The target is an MbtH family NRPS accessory protein from Nisaea.

Target sequence: MSETSPGQTDTPAATHQVLVNEEEQYCVWPAGKPVPAGWESVFSGTHEACTAHVEEVWTDMRPKSVRG

Starting minibinder: SNRLLLRLQRIMEEKLTELGKDESLSIKDIEKELTNLARDFVKKYRKDLGVEKVKVSVKRNKKLGYYVATVYFIKLEDGKEEYITFPVPDPNNQ

In silico complex, binder last:
């Protein structure tokens, strides 16, 4: 058994991010992958945090272009 | 409702990832499987979603390593087309 004195980090690394497109549609995306064309990162966190963020902010799933 | 459509999106993201591992499937094969999945879902939740017809379109960006899926819905109430679209990492891209 290896006994070392590892440094302690205070914050879990963000493993995921929330992407939004120009139609204000959302998805959860891995943090280590390039962001696809047409999408912008607007929130980072754990998978659970990103999922909750999407549920909170995406209240009208119609594309922006069809909303009056 | 939004929760049902988010649930559908998550289910389809998982299915597309699974299908993408099989390099023998064409884009048309993947579209067909996802369309069948989406049809079963909107049929099950017809009262909540109000969707008459659904179709899935898939594009693959092999160079940048992702798929983009678009799910088109035709609403019962007014016959208008709505959609969701989402990217999925290509499981065969390193």
């Amino acid at each position: 058994m290896s006994e070392t004195s590892p440094g302690q980090t205070d914050t879990p690394a963000a493993t995921h991010q929330v992407l939004v497109n120009e139609e204000e549609q959302y998805c959860v995306w891995p943090a280590g992958k390039p962001v696809p064309a047409g999408w912008e990162s607007v929130f980072s966190g754990t998978h659970e945090a990103c999922t909750a963020h999407v549920e909170e902010v995406w209240t009208d799933m119609r594309p922006k272009s069809v909303r009056g | 409702s939004n929760r049902l459509l988010l649930r559908l999106q998550r289910i389809m993201e998982e299915k597309l990832t699974e299908l993408g591992k099989d390099e023998s499937l064409s884009i048309k094969d993947i579209e067909k499987e996802l369309t069948n999945l989406a049809r079963d879902f909107v049929k099950k939740y017809r009262k909540d979603l109000g969707v008459e017809k659904v179709k899935v379109s898939v594009k693959r960006n092999k160079k940048l390593g992702y798929y983009v899926a678009t799910v088109y819905f035709i609403k019962l109430e007014d016959g208008k087309e709505e959609y969701i679209t989402f990217p999925v990492p290509d499981p065969n891209n390193q």

All structures and effects on binding here are computed predictions, presumably reasonable guesses, and none has been measured.

## Round 1: Positions 10, 64, 82 and 89

The binder takes R to F at position 10, L to E at 64, E to Y at 82 and P to A at 89. R10 and L64 have no steady target contact, E82 rests against target R62, and P89 against target W29, P30 and K33. The prediction places this variant above the starting design, and all four mutations carry forward.

F10, on the binder's first helix, now covers target V28, T51 and V54. Y82, on its third strand, reaches target V66 as well as R62. A89 keeps proline's partners, E64 makes no steady contact, and binder Y83 loses its hold on target Q25. The added nonpolar packing probably explains the gain, though no mutation is isolated.

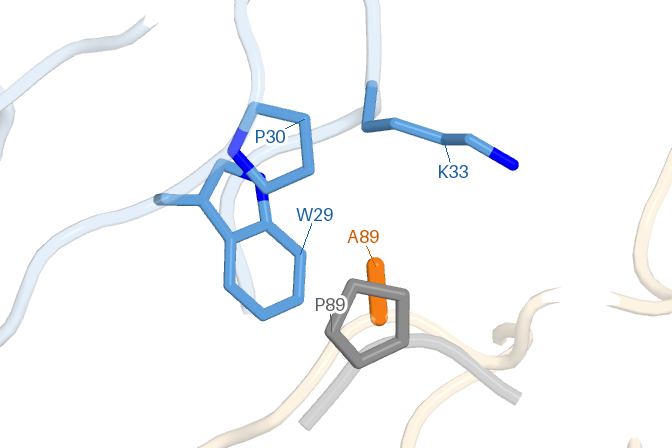
P to A at position 89, with the old side chain gray, the new one orange and target W29, P30 and K33 blue. Each close-up shows one of several predicted models, with close polar atoms joined by dashes; the discussion ignores those that don't recur across predictions.

## Round 2: Positions 9 and 13

Next come Q to R at position 9 and E to M at 13. Q9 hydrogen-bonds to the backbone of target Y26 and touches W58, while E13 grazes target C27 and V28. Against the best design so far, predicted binding is far worse, and the pair is dropped.

No reliable complex emerges. Arginine may be too long to take over glutamine's backbone hydrogen bond.

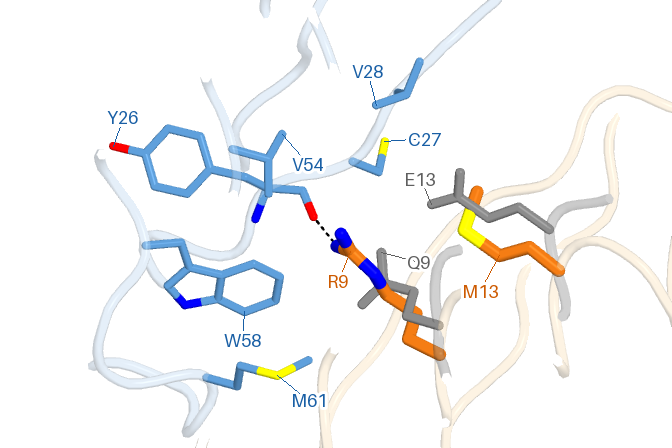
Q to R at position 9 and E to M at 13, with target Y26, C27, V28 and W58.

## Round 3: Four charged side chains

This variant has F to R at position 10, Y to R at 45 and 82, and T to E at 85. F10 covers target V28, T51 and V54, and Y82 meets target R62 and V66. T85 brushes target N21, Q25 and W39, while Y45 has no steady partner. The mutations are predicted to make binding far weaker and are discarded.

R10 keeps only target T51, and R82 puts a positive charge beside target R62. Lost packing and charge repulsion are both plausible causes.

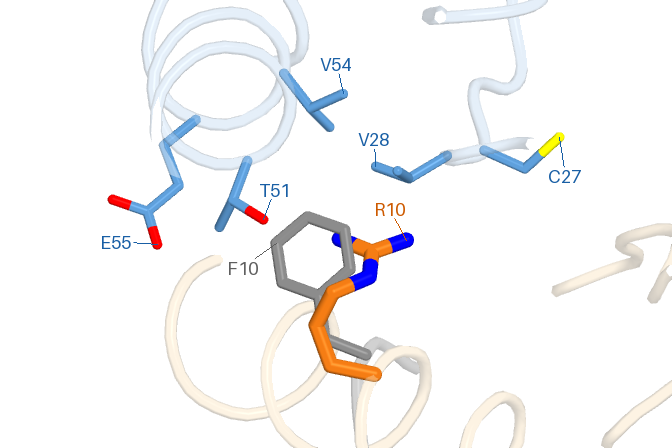
F to R at position 10, with target V28, T51 and V54.

## Round 4: Positions 82 and 85

Y to E at position 82 removes the ring lying against target R62 and V66, and T to Y at 85 enlarges a residue that skims target N21, Q25 and W39. Modelling puts the pair far below the best design so far, which stands.

Y85 hydrogen-bonds to target N21 and leans on W39, while E82 retains only target V66. Losing the ring at 82 may outweigh those gains, or the ring at 85 may carry its own cost.

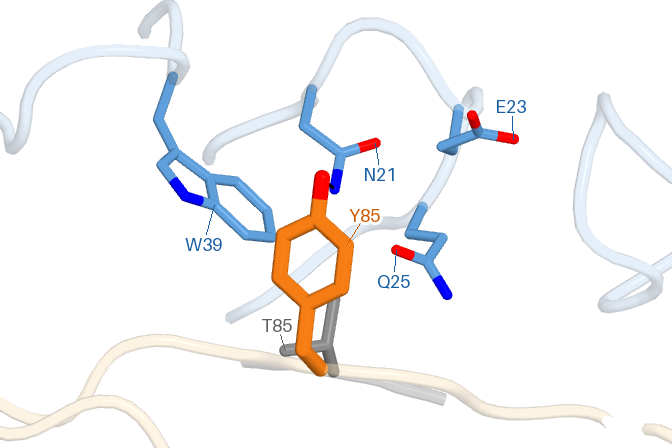
T to Y at position 85, with target N21, Q25 and W39.

## Round 5: Position 87

The only mutation is P to V at position 87, where proline sits among target C27, W29, P36 and W39. Compared with the best design so far, binding is predicted to be better, so V87 stays.

Valine keeps target W29, P36 and W39, and binder F86 now meets target C27. Binder Y83 regains its backbone hydrogen bond to target Q25, although binder A89 leaves target K33. Valine suits a strand better than proline does, which probably lets this stretch settle against the target.

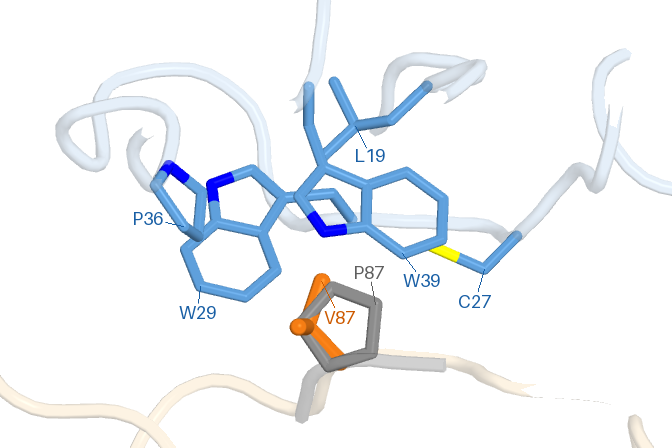
P to V at position 87, with target C27, W29, P36 and W39.

## Round 6: Positions 13, 14, 84 and 86

Here we have E to P at position 13, E to H at 14, I to V at 84 and F to M at 86. On the target, E13 grazes C27 and V28, E14 grazes H47, I84 contacts M61 and F86 contacts C27. The set is expected to make binding much worse and is not kept.

V84 adds target W58, but M86 makes only glancing contact and binder F10 loses target V28. Proline may distort the helix, and losing the ring at 86 may also matter.

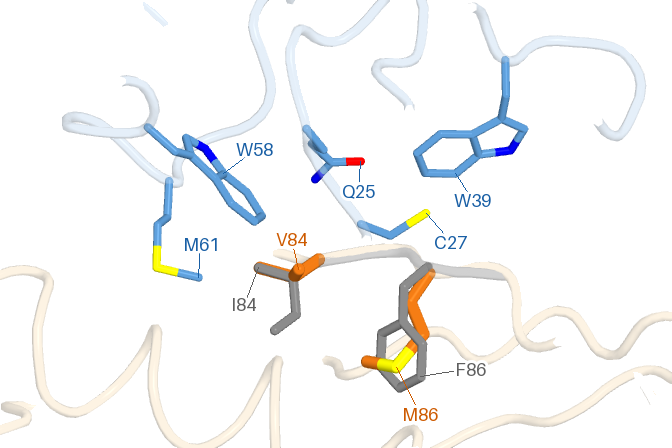
I to V at position 84 and F to M at 86, with target C27, W39, W58 and M61.

## Round 7: Positions 10, 84, 86 and 88

The mutations are F to M at position 10, I to N at 84, F to M at 86 and V to Y at 88. On the target, F10 covers V28, T51 and V54, I84 meets M61, F86 meets C27 and V88 brushes W29. The prediction ranks this far below the best design so far, so nothing changes.

The binder's placement becomes uncertain. Removing two rings and making position 84 polar plausibly strips away too much hydrophobic surface.

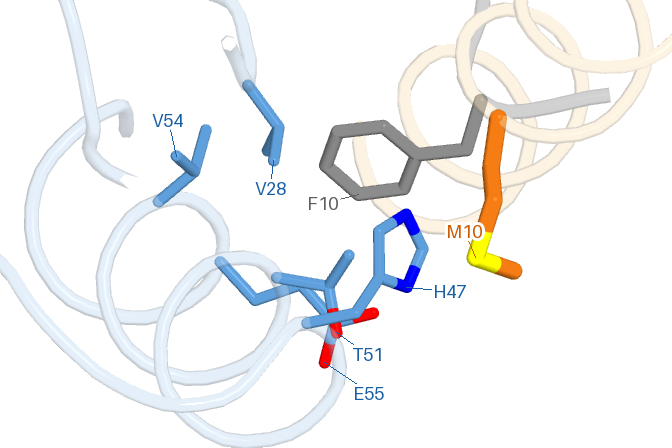
F to M at position 10, laid onto the earlier design's pose, with target V28, T51 and V54.

## Round 8: Positions 13 and 86

E to Q at position 13 comes with F to I at 86. E13 lightly touches target C27 and V28, and F86 rests on that same cysteine. Set against the best design so far, the variant has far poorer computed binding and is dropped.

Q13 gains a hydrogen bond to the backbone of target V28, but I86 has no steady contact and binder F10 slips off that valine. Isoleucine may lack the reach of phenylalanine.

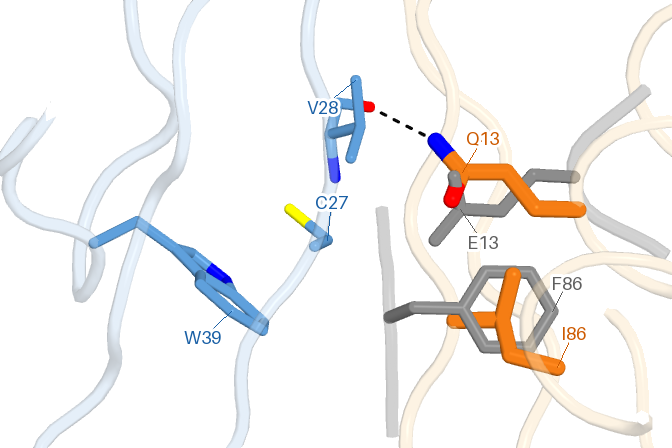
E to Q at position 13 and F to I at 86, with target C27, V28 and W39.

## Round 9: Positions 10, 13, 18 and 83

This round brings F to K at position 10, E to D at 13, E to L at 18 and Y to I at 83. F10 covers the patch around target V54, E13 skims target C27 and V28, and E18 has no steady partner. Y83 touches target P63 and bonds through its backbone to target Q25. These mutations make modelled binding much weaker and are left behind.

K10 leaves the patch for target H47, while I83 keeps the backbone bond but loses target P63. Lysine is probably a poor match for the largely nonpolar patch.

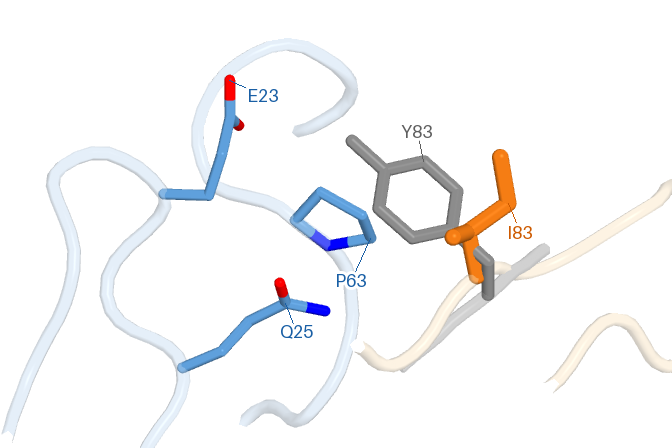
Y to I at position 83, with target E23, Q25 and P63.

## Round 10: Positions 6, 14, 86 and 90

The binder takes L to Y at position 6, E to R at 14, F to L at 86 and D to A at 90. L6 nestles among target V54, E55, W58 and M61, and F86 meets target C27. E14 and D90 graze target H47 and K33, respectively. The calculation places the variant far below the best design so far, and it is discarded.

The pose shifts. Y6 hydrogen-bonds to the backbone of target W58, L86 moves to target W58 and M61, and binder F10 trades its patch for target H47. Tyrosine may be too bulky for leucine's site, displacing the helix.

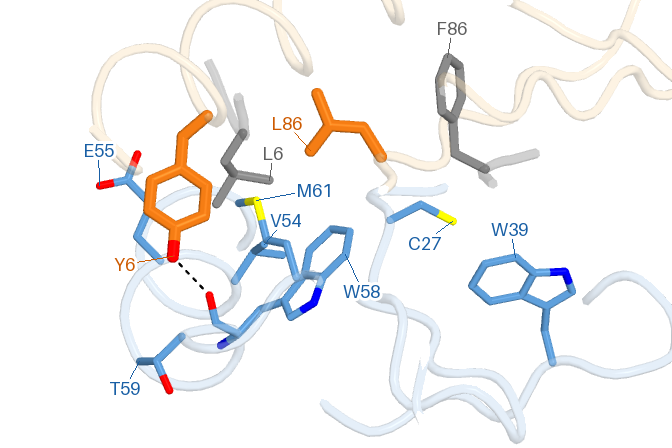
L to Y at position 6 and F to L at 86, with target C27, V54, W58 and M61.

## Round 11: Positions 5, 10, 14 and 86

Now come L to E at position 5, F to L at 10, E to D at 14 and F to P at 86. On the target, L5 touches M61, F10 covers the V54 patch, E14 brushes H47 and F86 meets C27. Relative to the best design so far, predicted binding is far worse, and none is retained.

There is no dependable pose to inspect. A charge beside target M61 and a proline within the strand are both reasonable suspects.

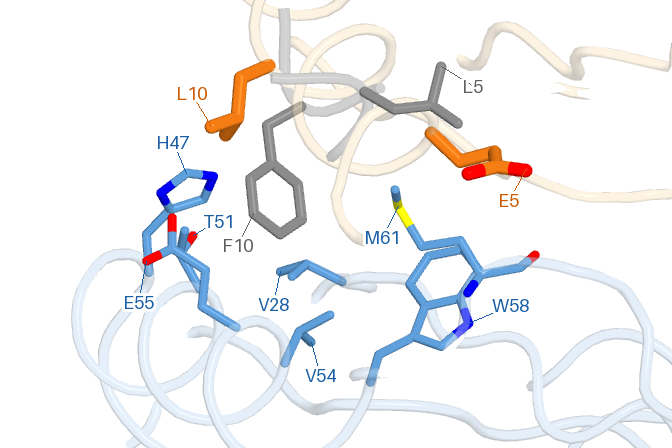
F to L at position 10 and L to E at 5, with target V28, V54 and M61.

## Round 12: Positions 2, 9, 66 and 83

This set is N to A at position 2, Q to I at 9, Y to V at 66 and Y to A at 83. N2 hydrogen-bonds to the target backbone at W58 and M61, as Q9 does at Y26. Y66 lies against target W29 and P36, and Y83 engages target Q25 and P63. The mutations are predicted to weaken binding greatly and are dropped.

The complex cannot be placed with confidence, perhaps because both amides and both rings disappear together.

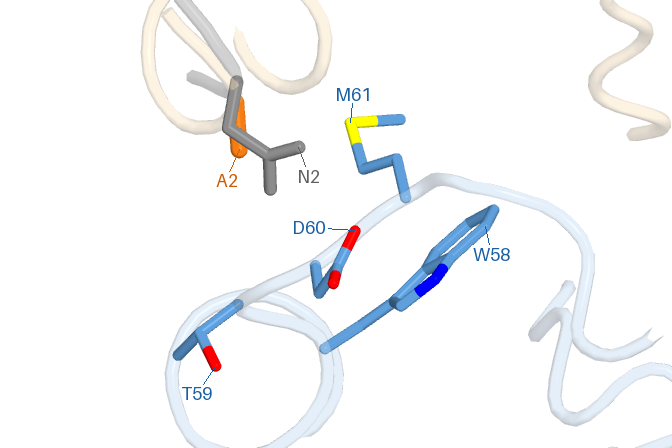
N to A at position 2, with target W58, T59, D60 and M61.

## Round 13: Position 86

F to V at position 86, on its own, replaces the ring resting on target C27. Modelling ranks it far below the best design so far, so F86 remains.

V86 has no steady contact, and binder L6, F10 and Y82 lose target V54, V28 and V66, respectively. A few contacts form elsewhere, including a backbone hydrogen bond from binder D90 to target K33. Here the cost belongs to one mutation, suggesting that the ring helps seat both helix and strand.

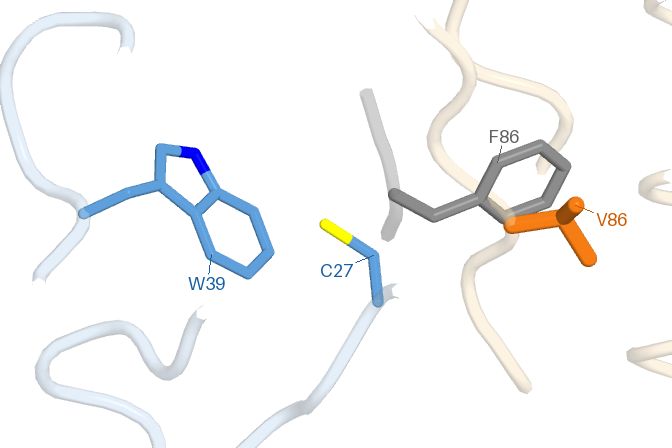
F to V at position 86, with target C27 and W39.

## Round 14: Positions 9 and 10

Q to A at position 9 removes the amide bonded to the backbone of target Y26, and F to W at 10 enlarges the ring over target V28, T51 and V54. Beside the best design so far, expected binding is far worse, and neither is kept.

W10 holds the patch and adds a hydrogen bond to target E55. A9, however, has no steady contact, and binder Y83 loses its bond to target Q25. Losing glutamine is a likely cause, though tryptophan's bulk could contribute.

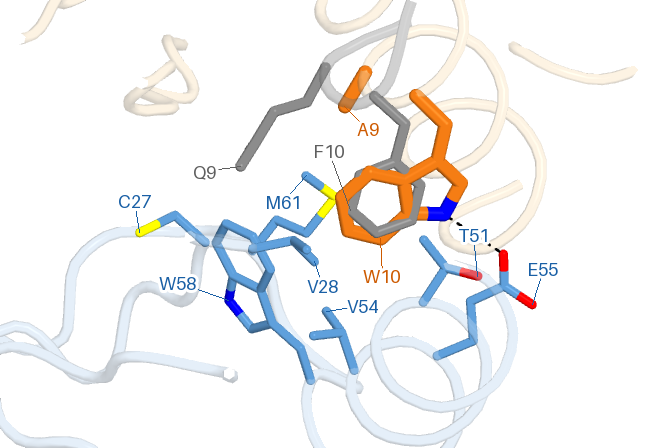
F to W at position 10 and Q to A at 9, with target V28, T51, V54 and E55.

## Round 15: Positions 17, 87, 88 and 92

The variant carries T to S at position 17, V to I at 87, V to L at 88 and N to L at 92. V87 sits among target W29, P36 and W39, V88 skims target W29, and the others lack steady contacts. Together they make predicted binding much poorer and are set aside.

No trustworthy pose results, so contacts cannot explain the loss. Isoleucine might crowd the target's tryptophans.

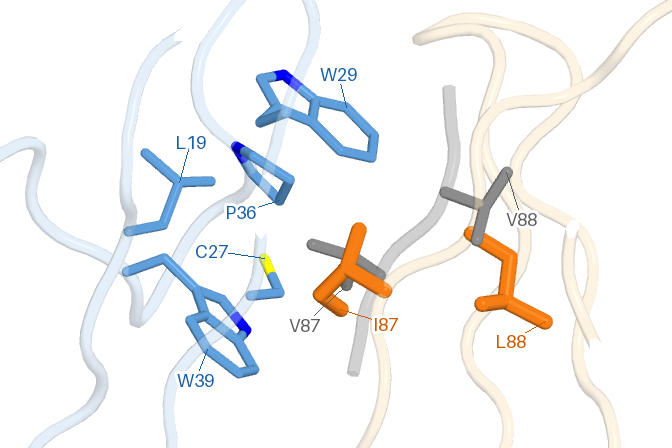
V to I at position 87 and V to L at 88, with target W29, P36 and W39.

## Round 16: Positions 82 and 83

Y to D at position 82 and Y to P at 83 replace the rings lying against target R62 and V66, and against target P63, respectively. The prediction puts the pair far below the best design so far, which is unchanged.

D82 only grazes those target residues. P83 keeps the backbone bond to target Q25, presumably through its carbonyl, but loses target P63. That bond seems insufficient without the aromatic packing around it.

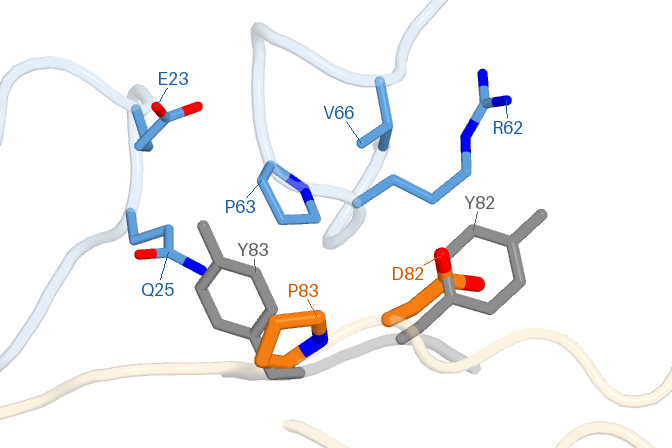
Y to P at position 83 and Y to D at 82, with target Q25, R62, P63 and V66.

## Round 17: Positions 68 and 84

V to M at position 68 comes with I to L at 84. V68 has no steady target contact, and I84 touches target M61. Against the best design so far, computed binding is better, and both carry forward.

M68 just reaches target W39, while L84 spans target W58 and M61. Leucine's shape may fit this surface more closely, but methionine could share the credit.

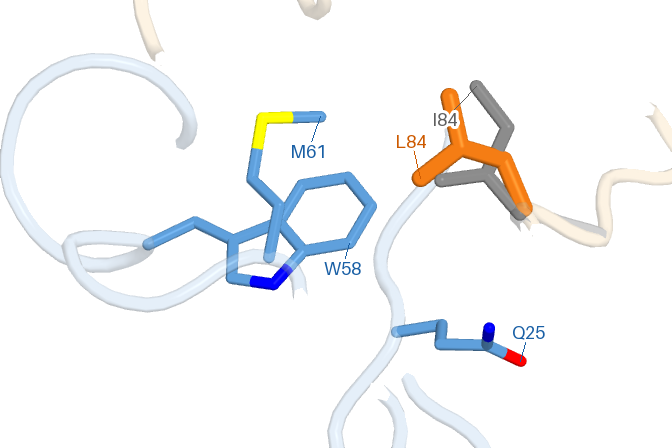
I to L at position 84, with target Q25, W58 and M61.

## Round 18: Four aromatic side chains

Here we have N to F at position 2, Q to Y at 9, E to F at 64 and L to F at 84. N2 and Q9 hydrogen-bond to the target backbone at T59 and Y26, respectively. E64 brushes target P36 and A37, and L84 spans target W58 and M61. The mutations are expected to make binding far weaker and are discarded.

The pose is unresolved. Rings at 2, 9 and 84 probably crowd target W58 and M61 while sacrificing the amides' hydrogen bonds.

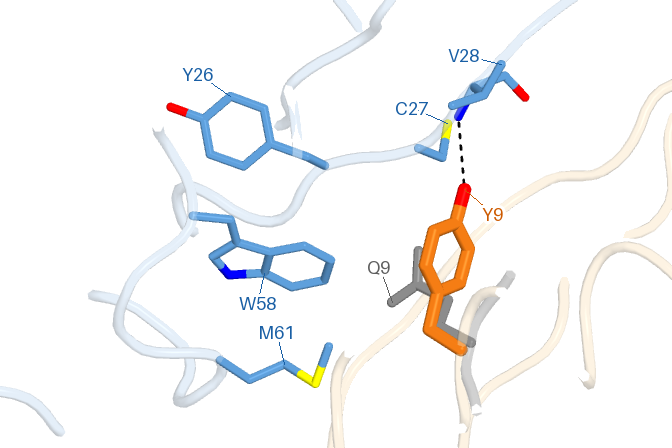
Q to Y at position 9, with target Y26, W58 and M61.

## Round 19: Positions 12, 13, 55 and 83

The binder takes M to L at position 12, E to M at 13, K to R at 55 and Y to P at 83. M12 and K55 lack steady contacts, E13 touches target C27, and Y83 engages target Q25 and P63. Modelling places the variant far below the best design so far, and it is dropped.

M13 adds target V28 and P83 keeps tyrosine's partners, but binder R3 loses its salt bridge to target E55. These contacts hardly explain so large a fall, though proline may strain the strand.

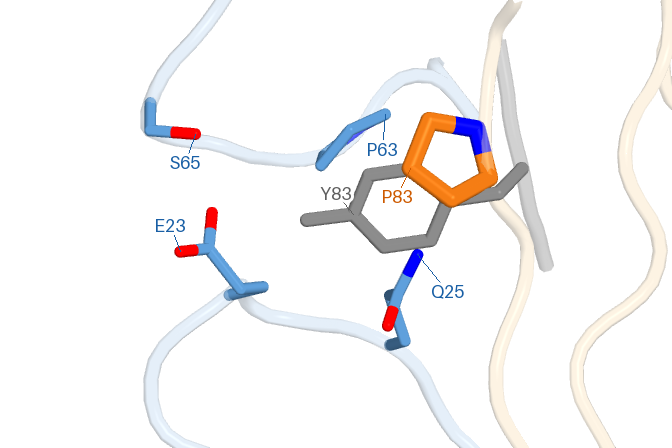
Y to P at position 83, with target Q25, P63 and S65.

## What the predictions favor

The best design overall comes from round 17 and combines the mutations of rounds 1, 5 and 17. It is predicted to bind far better than the start, with a confidently modelled interface.

Final sequence: SNRLLLRLQFIMEEKLTELGKDESLSIKDIEKELTNLARDFVKKYRKDLGVEKVKVSVKRNKKEGYYMATVYFIKLEDGKEYYLTFVVADPNNQ

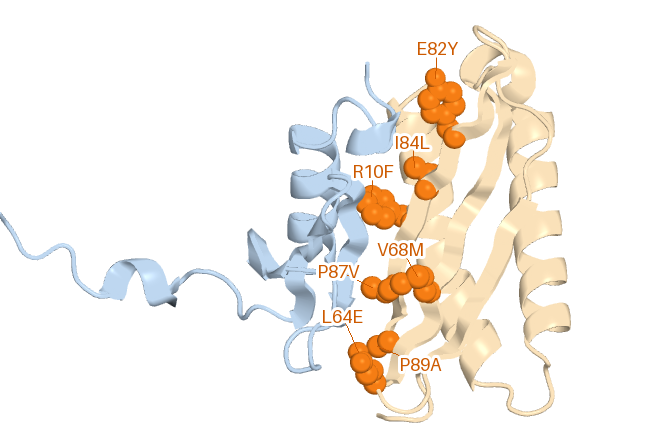
The final complex, with the target pale blue, the binder pale orange and side chains that differ from the start as orange spheres.

The predictions favor a mostly hydrophobic face built from the binder's first helix and third strand. On the helix, they favor leucines at 5 and 6 against target M61, and phenylalanine at 10 over target V28, T51 and V54. The amides of binder N2 and Q9 hydrogen-bond to the target backbone, and binder R3 pairs with target E55.

On the strand, they favor tyrosines at 82 and 83 against target R62, P63 and V66, and leucine at 84 against target W58 and M61. Single mutations give the clearest evidence: phenylalanine over valine at 86, beside target C27, and valine over proline at 87, among target W29, P36 and W39. Binder Y66 and A89 complete the packing around target W29.

The warnings mostly come from combined mutations and are less certain. The predictions disfavor charge at 10 or 82, replacing Q9 or F86, proline at 13, 83 or 86, and extra rings around target W58 and M61. A new hydrogen bond does not rescue predicted binding in variants that give up this packing.